The target was Docking protein 2-like from Cynoglossus semilaevis, possibly a single domain of it: MEEDIRKQGILYLQQQQTFGKKWKRMWSVLFRENTCSISRLEFFECKDGGAMDKGPRKQQEHRKVIRLSNCIRVSEVDVNGCPKDTGSFLVETTEKMYVFAADRNQVGDWIHKLCEIAFPFLPPQKNLLQLTKCNNTR

The starting design was a 78-residue minibinder: NSKMRILRLIDKLIQFLENEPELKKSLFEIYEKYISGDSSAKKELKKVLKYIKKNRKKFSKQFLKIKKFAMKFVKASQ

Modelled complex:
């Protein structure tokens, strides 16, 4: 069962407010599919410093789930107002688009692992970048 | 970009077509043609999408998901 968690850590989720947007701190866990459960990103609001030590309370009313079978795009994006030292990426599903921010040094790994699960038949990400190099030359 | 959008669409179609082995085989072939740069891949993908649309009663459980993917990706890339 430990092999089912592909990555976990803090993600900041962009939330719409009455006057603009803000970032909500979420403890996030990326699960691979197994015989008992679907592949998914689970995330719930957490306070400063209290990521994993608030387990029972974290299972309550703030839990959100993205089914990765419904994911149609994961990509790095530039957005305004990100938390300090973070980079942003989006996760688009058939129902909704989510904008996350993660520590700058973790963004690539989050995108990589999300894509491995969401698009299991695509070639490795480095090979995909070479297949699209004509887009990069513009 | 548009090529990557089409590859992602093909990946999702393969995942959604659990009970259609011949369509899955065709989609894997189309996928390989896109990777190799074969220009016929786009026409073949359109034929598969038209077949799914024409036979939507057969695919009703997954049709809305496929339709949403197809409409977003095909319009943007073509």
């Amino acid at each position: 069962m430990e092999e089912d968690i592909r990555k976990q850590g803090i993600l900041y989720l962009q939330q719409q407010q009455t006057f603009g947007k803000k970032w909500k701190r979420m403890w996030s866990v990326l699960f691979r599919e197994n015989t008992c459960s679907i592949s998914r990103l689970e995330f719930f609001e957490c306070k400063d410093g209290g990521a994993m030590d608030k387990g029972p309370r974290k299972q309550q009313e703030h839990r959100k789930v993205i089914r990765l079978s419904n994911c149609i795009r994961v990509s790095e994006v530039d957005v305004n107002g990100c938390p300090k030292d973070t980079g942003s990426f989006l996760v688009e599903t058939t129902e909704k688009m989510y904008v996350f921010a993660a520590d700058r040094n973790q963004v690539g790994d989050w995108i990589h692992k999300l894509c491995e699960i969401a698009f299991p038949f695509l070639p490795p990400q480095k090979n995909l970048l070479q297949l699209t190099k004509c887009n990069n030359t513009r | 970009n548009s090529k990557m959008r089409i590859l992602r669409l093909i990946d999702k179609l393969i995942q959604f077509l659990e009970n259609e082995p011949e369509l899955k085989k065709s989609l894997f072939e189309i996928y390989e043609k896109y990777i190799s740069g074969d220009s016929s891949a786009k026409k073949e993908l359109k034929k598969v999408l038209k077949y799914i649309k024409k036979n939507r009663k057969k695919f009703s459980k997954q049709f809305l998901k496929i339709k949403k993917f197809a409409m977003k990706f095909v319009k943007a890339s073509q």

The site included the target's strand residues Ile72 to Val74, a neighboring turn at Thr94 and Glu95, and the loop from Phe119 to Pro123, flanked by helices carrying Ala118 and Leu128. The binder laid its first helix across this surface, with its second helix beside the loop and its fourth near Ile72 and Thr94. All structures and binding effects described here were computed, and none was tested experimentally.

Methionine in place of Lys3, in the binder's first helix, gave a better predicted binder and became the incumbent, the best design so far and the basis for further substitutions. The lysine had only grazed target Leu131, and the methionine made no lasting contact, so the contacts did not explain the gain.

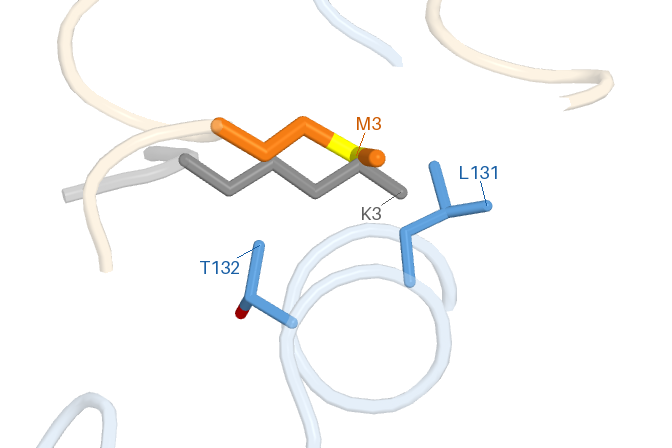
Methionine in place of binder Lys3 near Leu131 and Thr132, with the old side chain gray, the new one orange and target residues blue. Throughout, dashed lines are the polar contacts of just the one model drawn; the discussion ignores those that don't recur across predictions.

With glutamine in place of Arg8, also in the first helix, the design was a far better predicted binder and took over as incumbent. The arginine had hydrogen-bonded to the backbone of target Ile72 and lain against Phe119 and the like-charged Arg73. Glutamine kept the Phe119 contact and bonded to the backbone of Val74 instead. Binder Arg5 formed a salt bridge with target Glu92, while binder Lys68 lost one with Glu95. A neutral amide probably suited position 8 because it could bond to the strand without bringing positive charge to Arg73.

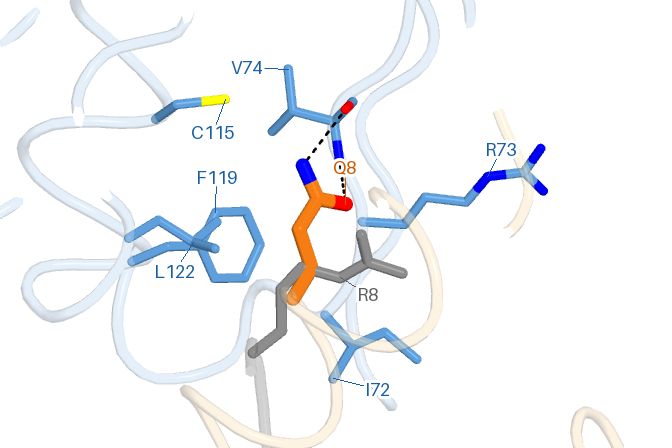
Glutamine in place of binder Arg8, with target Ile72, Arg73, Val74 and Phe119.

Serine in place of Asp11, midway along the same helix, made a poorer predicted binder. The aspartate had rested against target Phe119 and Phe121 and hydrogen-bonded to the backbone of Phe121 and Leu122. Serine kept the bond to Phe121 but not to Leu122, and binder Gln15 and Tyr31 also lost bonds to the target backbone. A short hydroxyl seemed only a partial substitute for a carboxylate, which can bridge neighboring backbone NH groups.

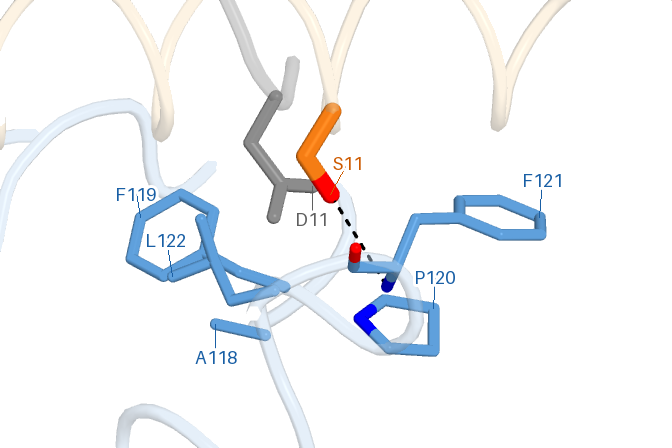
Serine in place of binder Asp11, beside target residues Ala118 to Leu122.

The variant with proline in place of Leu9 was a far poorer predicted binder. Leucine had sat against target Ile72, which proline hardly reached. Binder Arg5 lost its contacts with target Arg73 and Glu92, and binder Phe69 moved against both. Proline cannot donate a helical backbone hydrogen bond, so strain in the first helix may have compounded the lost packing.

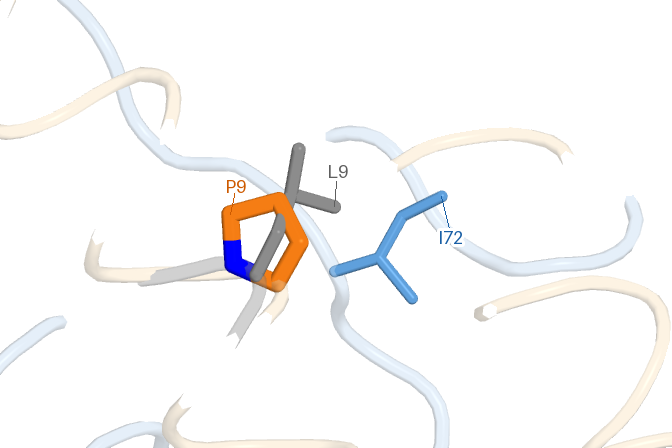
Proline in place of binder Leu9 near target Ile72, with the old binder laid onto the new pose.

Arginine in place of Phe28 in the second helix, together with glycine in place of Phe69 in the fourth, produced a far poorer predicted binder. Binder Phe28 had met target Phe121, and binder Phe69 had covered Ile72 and Thr94. Neither replacement held a contact, and binder Gln62 let go of Thr94. Losing aromatic cover at both ends of the site was a plausible cause, though the share of each substitution was unknown.

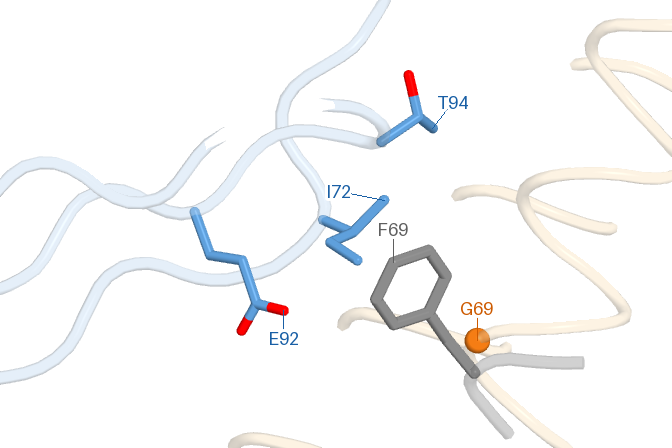
Glycine in place of binder Phe69, with target Ile72, Glu92 and Thr94.

A variant combining serine in place of Lys12 (first helix) with serine in place of Gln62 (fourth helix) was a poorer predicted binder. The lysine had reached across target Phe119 to bond with the backbone of Leu68, Ser69, Cys71 and Ala118, the kind of carbonyl cluster that suits an ammonium group. Serine merely touched Ile72. At position 62, hydrogen bonds to target Asn70 and Thr94 disappeared. New contacts from binder Lys65 and Ile66 evidently did not compensate, and the two substitutions could not be judged separately.

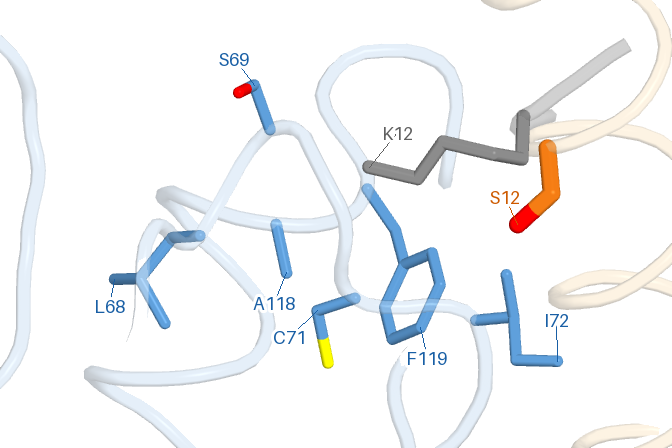
Serine in place of binder Lys12, with target Leu68, Ser69, Cys71, Ala118 and Phe119.

Alanine in place of Asp11 left the design a far poorer predicted binder. It touched target Phe119 and Leu122 but made none of the aspartate's hydrogen bonds, and binder Gln15 and Tyr31 again lost backbone bonds. The steeper fall than with serine suggested that hydrogen bonding to the loop was this position's main contribution.

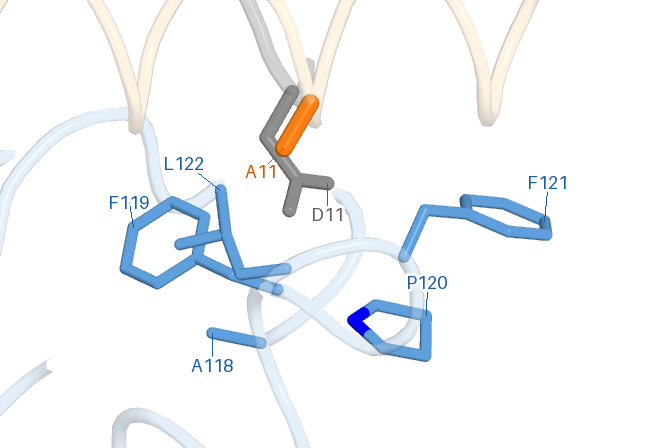
Alanine in place of binder Asp11, beside target Phe119, Phe121 and Leu122.

A far poorer predicted binder also came from lysine in place of Asp11. The complex could not be modeled reliably, so no new contacts could be assigned. Lysine is longer, positive and unable to accept hydrogen bonds through its side chain, all likely mismatches for the backbone that aspartate had engaged.

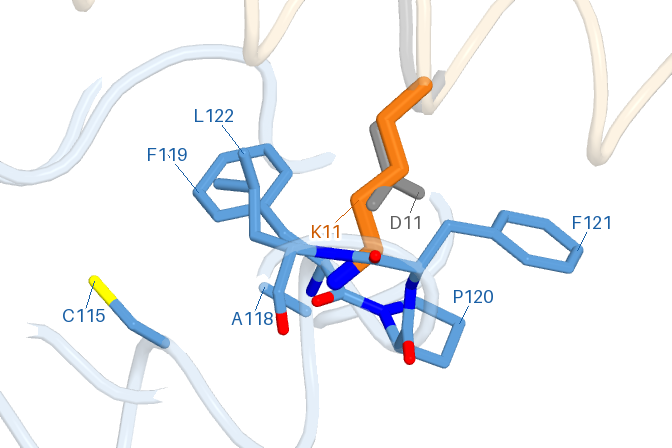
Lysine in place of binder Asp11 near target Phe121 and Leu122, with the variant laid onto the earlier design's pose.

Tyrosine in place of Asp11, paired with histidine in place of Ile35 in the second helix, yielded a far poorer predicted binder. Its placement on the target was uncertain. Ile35 had no persistent target contact in the incumbent, so a bulky ring replacing the loop-binding aspartate was the likelier cause, although the pairing prevented a firm attribution.

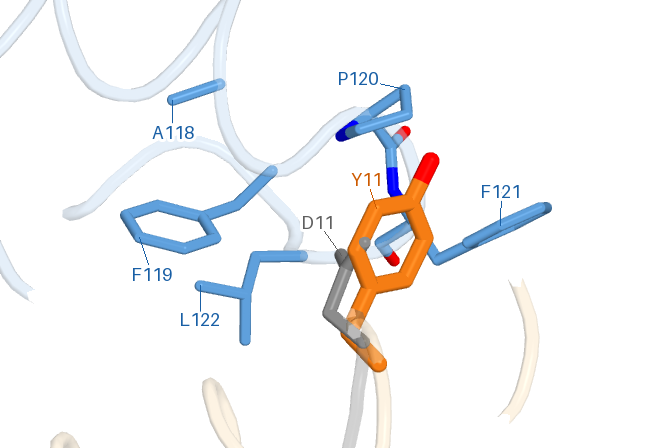
Tyrosine in place of binder Asp11 near target Phe119 to Leu122, with the variant laid onto the earlier design's pose.

Methionine in place of Ile35 was neither a better nor a poorer predicted binder, and the incumbent stayed. The longer side chain reached target Pro123, Leu128 and Leu131, where isoleucine had held no firm contact. Extra nonpolar contact at this edge brought no evident benefit.

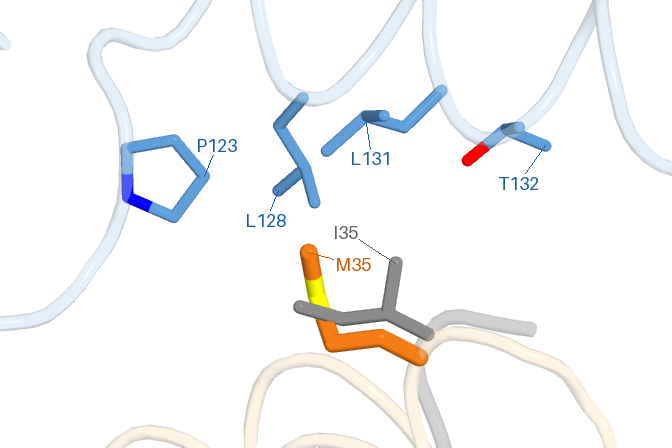
Methionine in place of binder Ile35, with target Pro123, Leu128 and Leu131.

Leucine in place of Tyr31 in the second helix, with asparagine in place of Gly37 in the following loop, made a better predicted binder, and both were carried forward. Leucine kept the tyrosine's contact with target Leu122 but gave up its hydrogen bonds to the backbone of Phe121 and Leu122. Asparagine brushed target Asn135, whereas glycine had made no steady contact. Binder Leu7 gained contact with Leu128, and binder Asp11 with Leu122. Closer nonpolar packing may have helped, but neither substitution could be credited alone. The tyrosine's hydrogen bonds were evidently dispensable.

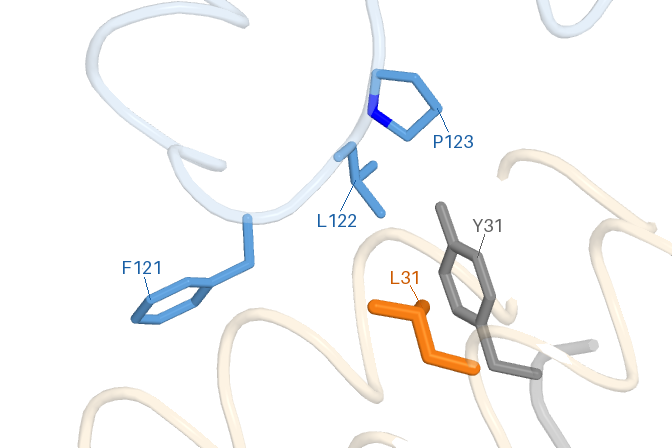
Leucine in place of binder Tyr31, with target Phe121, Leu122 and Pro123.

With leucine in place of Gln8, the variant was a poorer predicted binder. Leucine lay against target Arg73, Phe119 and Leu122 but could not make the glutamine's bond to the Val74 backbone, and binder Leu7 and Ile35 drew away from Leu128. Broader packing apparently did not repay the loss of a polar partner for the strand.

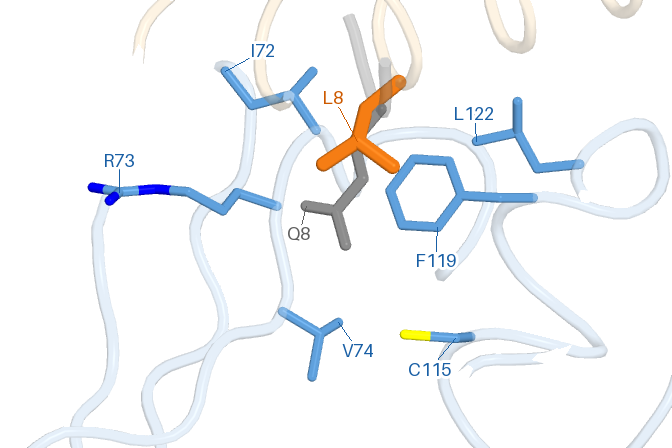
Leucine in place of binder Gln8, with target Arg73, Val74, Phe119 and Leu122.

Isoleucine in place of Leu31 gave an equally good predicted binder, near enough, and was not adopted. Both isomers rested against target Leu122, suggesting that this contact was insensitive to where the side chain branched.

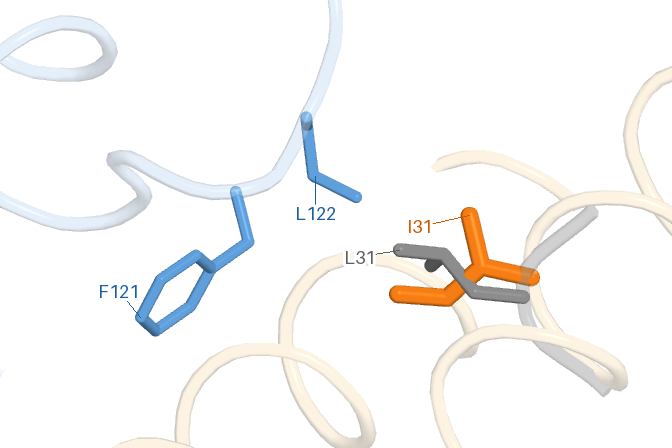
Isoleucine in place of binder Leu31, beside target Phe121 and Leu122.

Phenylalanine in place of Arg5, early in the first helix, left predicted binding about the same, so arginine remained. The ring kept the contact with target Arg73 while removing the like charge, and binder Gln62 regained contact with Thr94. Unlike position 8, this position appeared to gain little from shedding its positive charge.

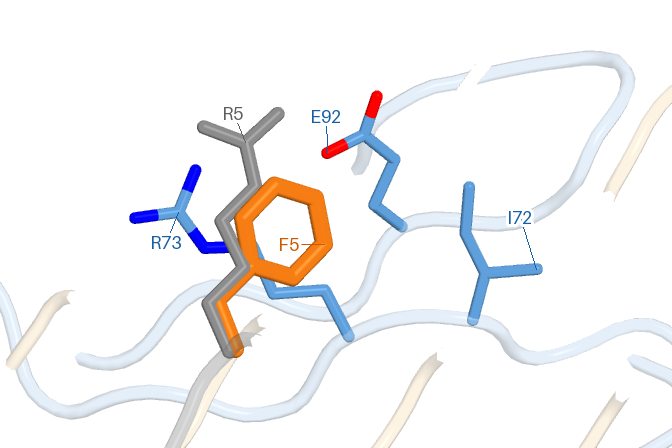
Phenylalanine in place of binder Arg5, with target Ile72, Arg73 and Glu92.

Isoleucine in place of Asp11 and tyrosine in place of Gln15, a helical turn apart, together made a far poorer predicted binder. No dependable model of the complex emerged. Gln15 had bonded to the backbone of target Ala118 and lain against Pro120 and Phe121, so the pair replaced neighboring polar links to the same stretch. The result matched other losses of Asp11 and said little about Gln15 itself.

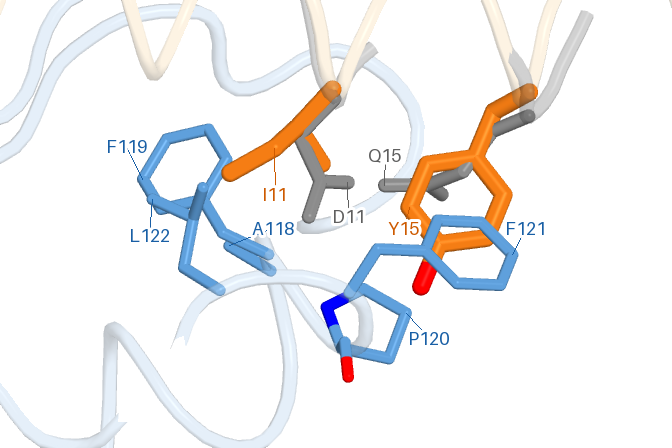
Tyrosine and isoleucine in place of binder Gln15 and Asp11 near target Ala118 to Leu122, with the variant laid onto the earlier design's pose.

The variant carrying glutamine in place of Lys12 and tryptophan in place of Leu31 was a far poorer predicted binder. Its binding mode was unresolved. Glutamine lacks the charge and reach with which lysine had engaged the backbone of target Leu68, Cys71 and Ala118, while tryptophan may have crowded Leu122. Either could have been responsible.

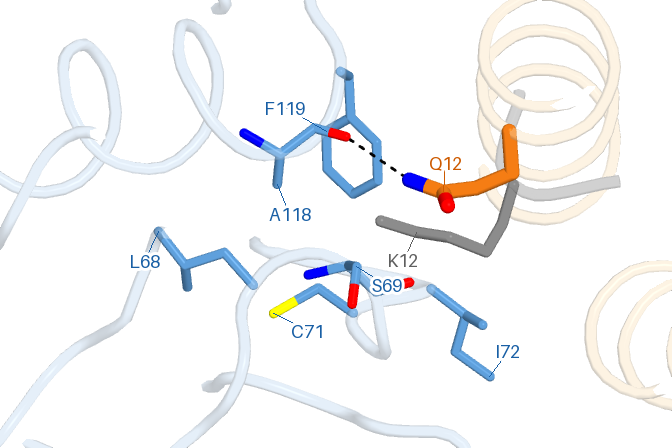
Glutamine in place of binder Lys12, with target Leu68, Cys71, Ala118 and Phe119.

Glutamate in place of Gln8 resulted in a far poorer predicted binder. The model gave no trustworthy arrangement, although glutamate has nearly the same shape and might have been expected to attract target Arg73. It cannot donate a hydrogen bond as the amide can, so it may have lost the Val74 backbone bond while burying a charge beside Phe119.

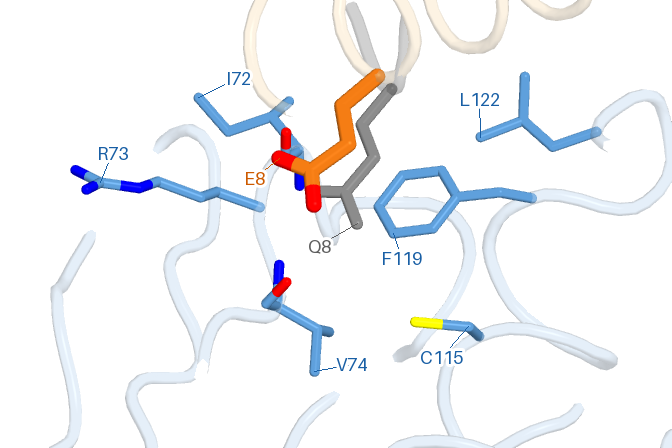
Glutamate in place of binder Gln8 near target Arg73, Val74 and Phe119, with the variant laid onto the earlier design's pose.

With aspartate in place of Asn37, the design was a comparable predicted binder, and asparagine was retained. The faint contact with target Asn135 vanished, which suggested that it had contributed little.

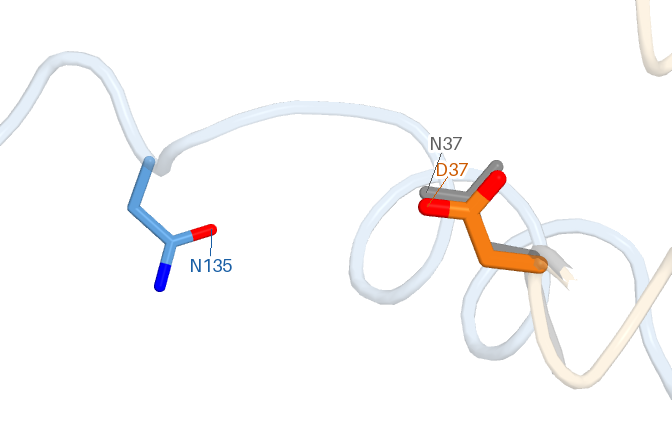
Aspartate in place of binder Asn37, near target Asn135.

Lysine in place of Gln62 made no appreciable difference to predicted binding, and the incumbent stood. Both residues hydrogen-bonded to target Asn70, and binder Lys65 added a bond to the Thr94 backbone. Either long polar side chain seemed adequate here.

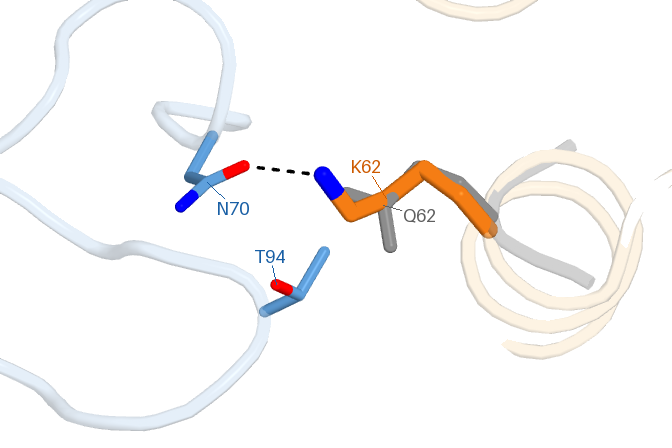
Lysine in place of binder Gln62, with target Asn70 and Thr94.

The best design overall carried methionine in place of Lys3, glutamine in place of Arg8, leucine in place of Tyr31 and asparagine in place of Gly37. It was a far better predicted binder than the start, with a confidently modeled interface.

Its sequence was: NSMMRILQLIDKLIQFLENEPELKKSLFEILEKYISNDSSAKKELKKVLKYIKKNRKKFSKQFLKIKKFAMKFVKASQ

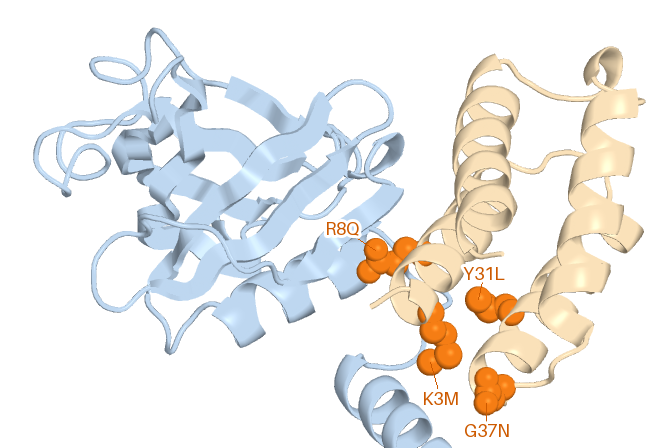
The whole final complex, with the target pale blue, the binder pale orange and side chains that differ from the start as orange spheres.

The predictions favored a first helix whose polar side chains met the target's exposed backbone. The clearest preferences were aspartate at binder position 11, facing target Phe121 and Leu122, and a neutral amide at position 8, facing Val74. Binder Lys12, reaching Leu68, Cys71 and Ala118, and binder Gln15, reaching Ala118, also looked worth keeping, though they were changed only in pairs.

Around these, the models favored nonpolar cover: binder Leu9 on target Ile72, leucine or isoleucine at position 31 on Leu122, and, on paired evidence alone, binder Phe28 on Phe121 and binder Phe69 on Ile72 and Thr94. Binder positions 5, 35, 37 and 62 tolerated the single substitutions tried. The predictions argued against replacing Asp11, putting either charge at position 8, introducing proline into the first helix, or trading the backbone hydrogen bonds of positions 8 and 11 for nonpolar contact.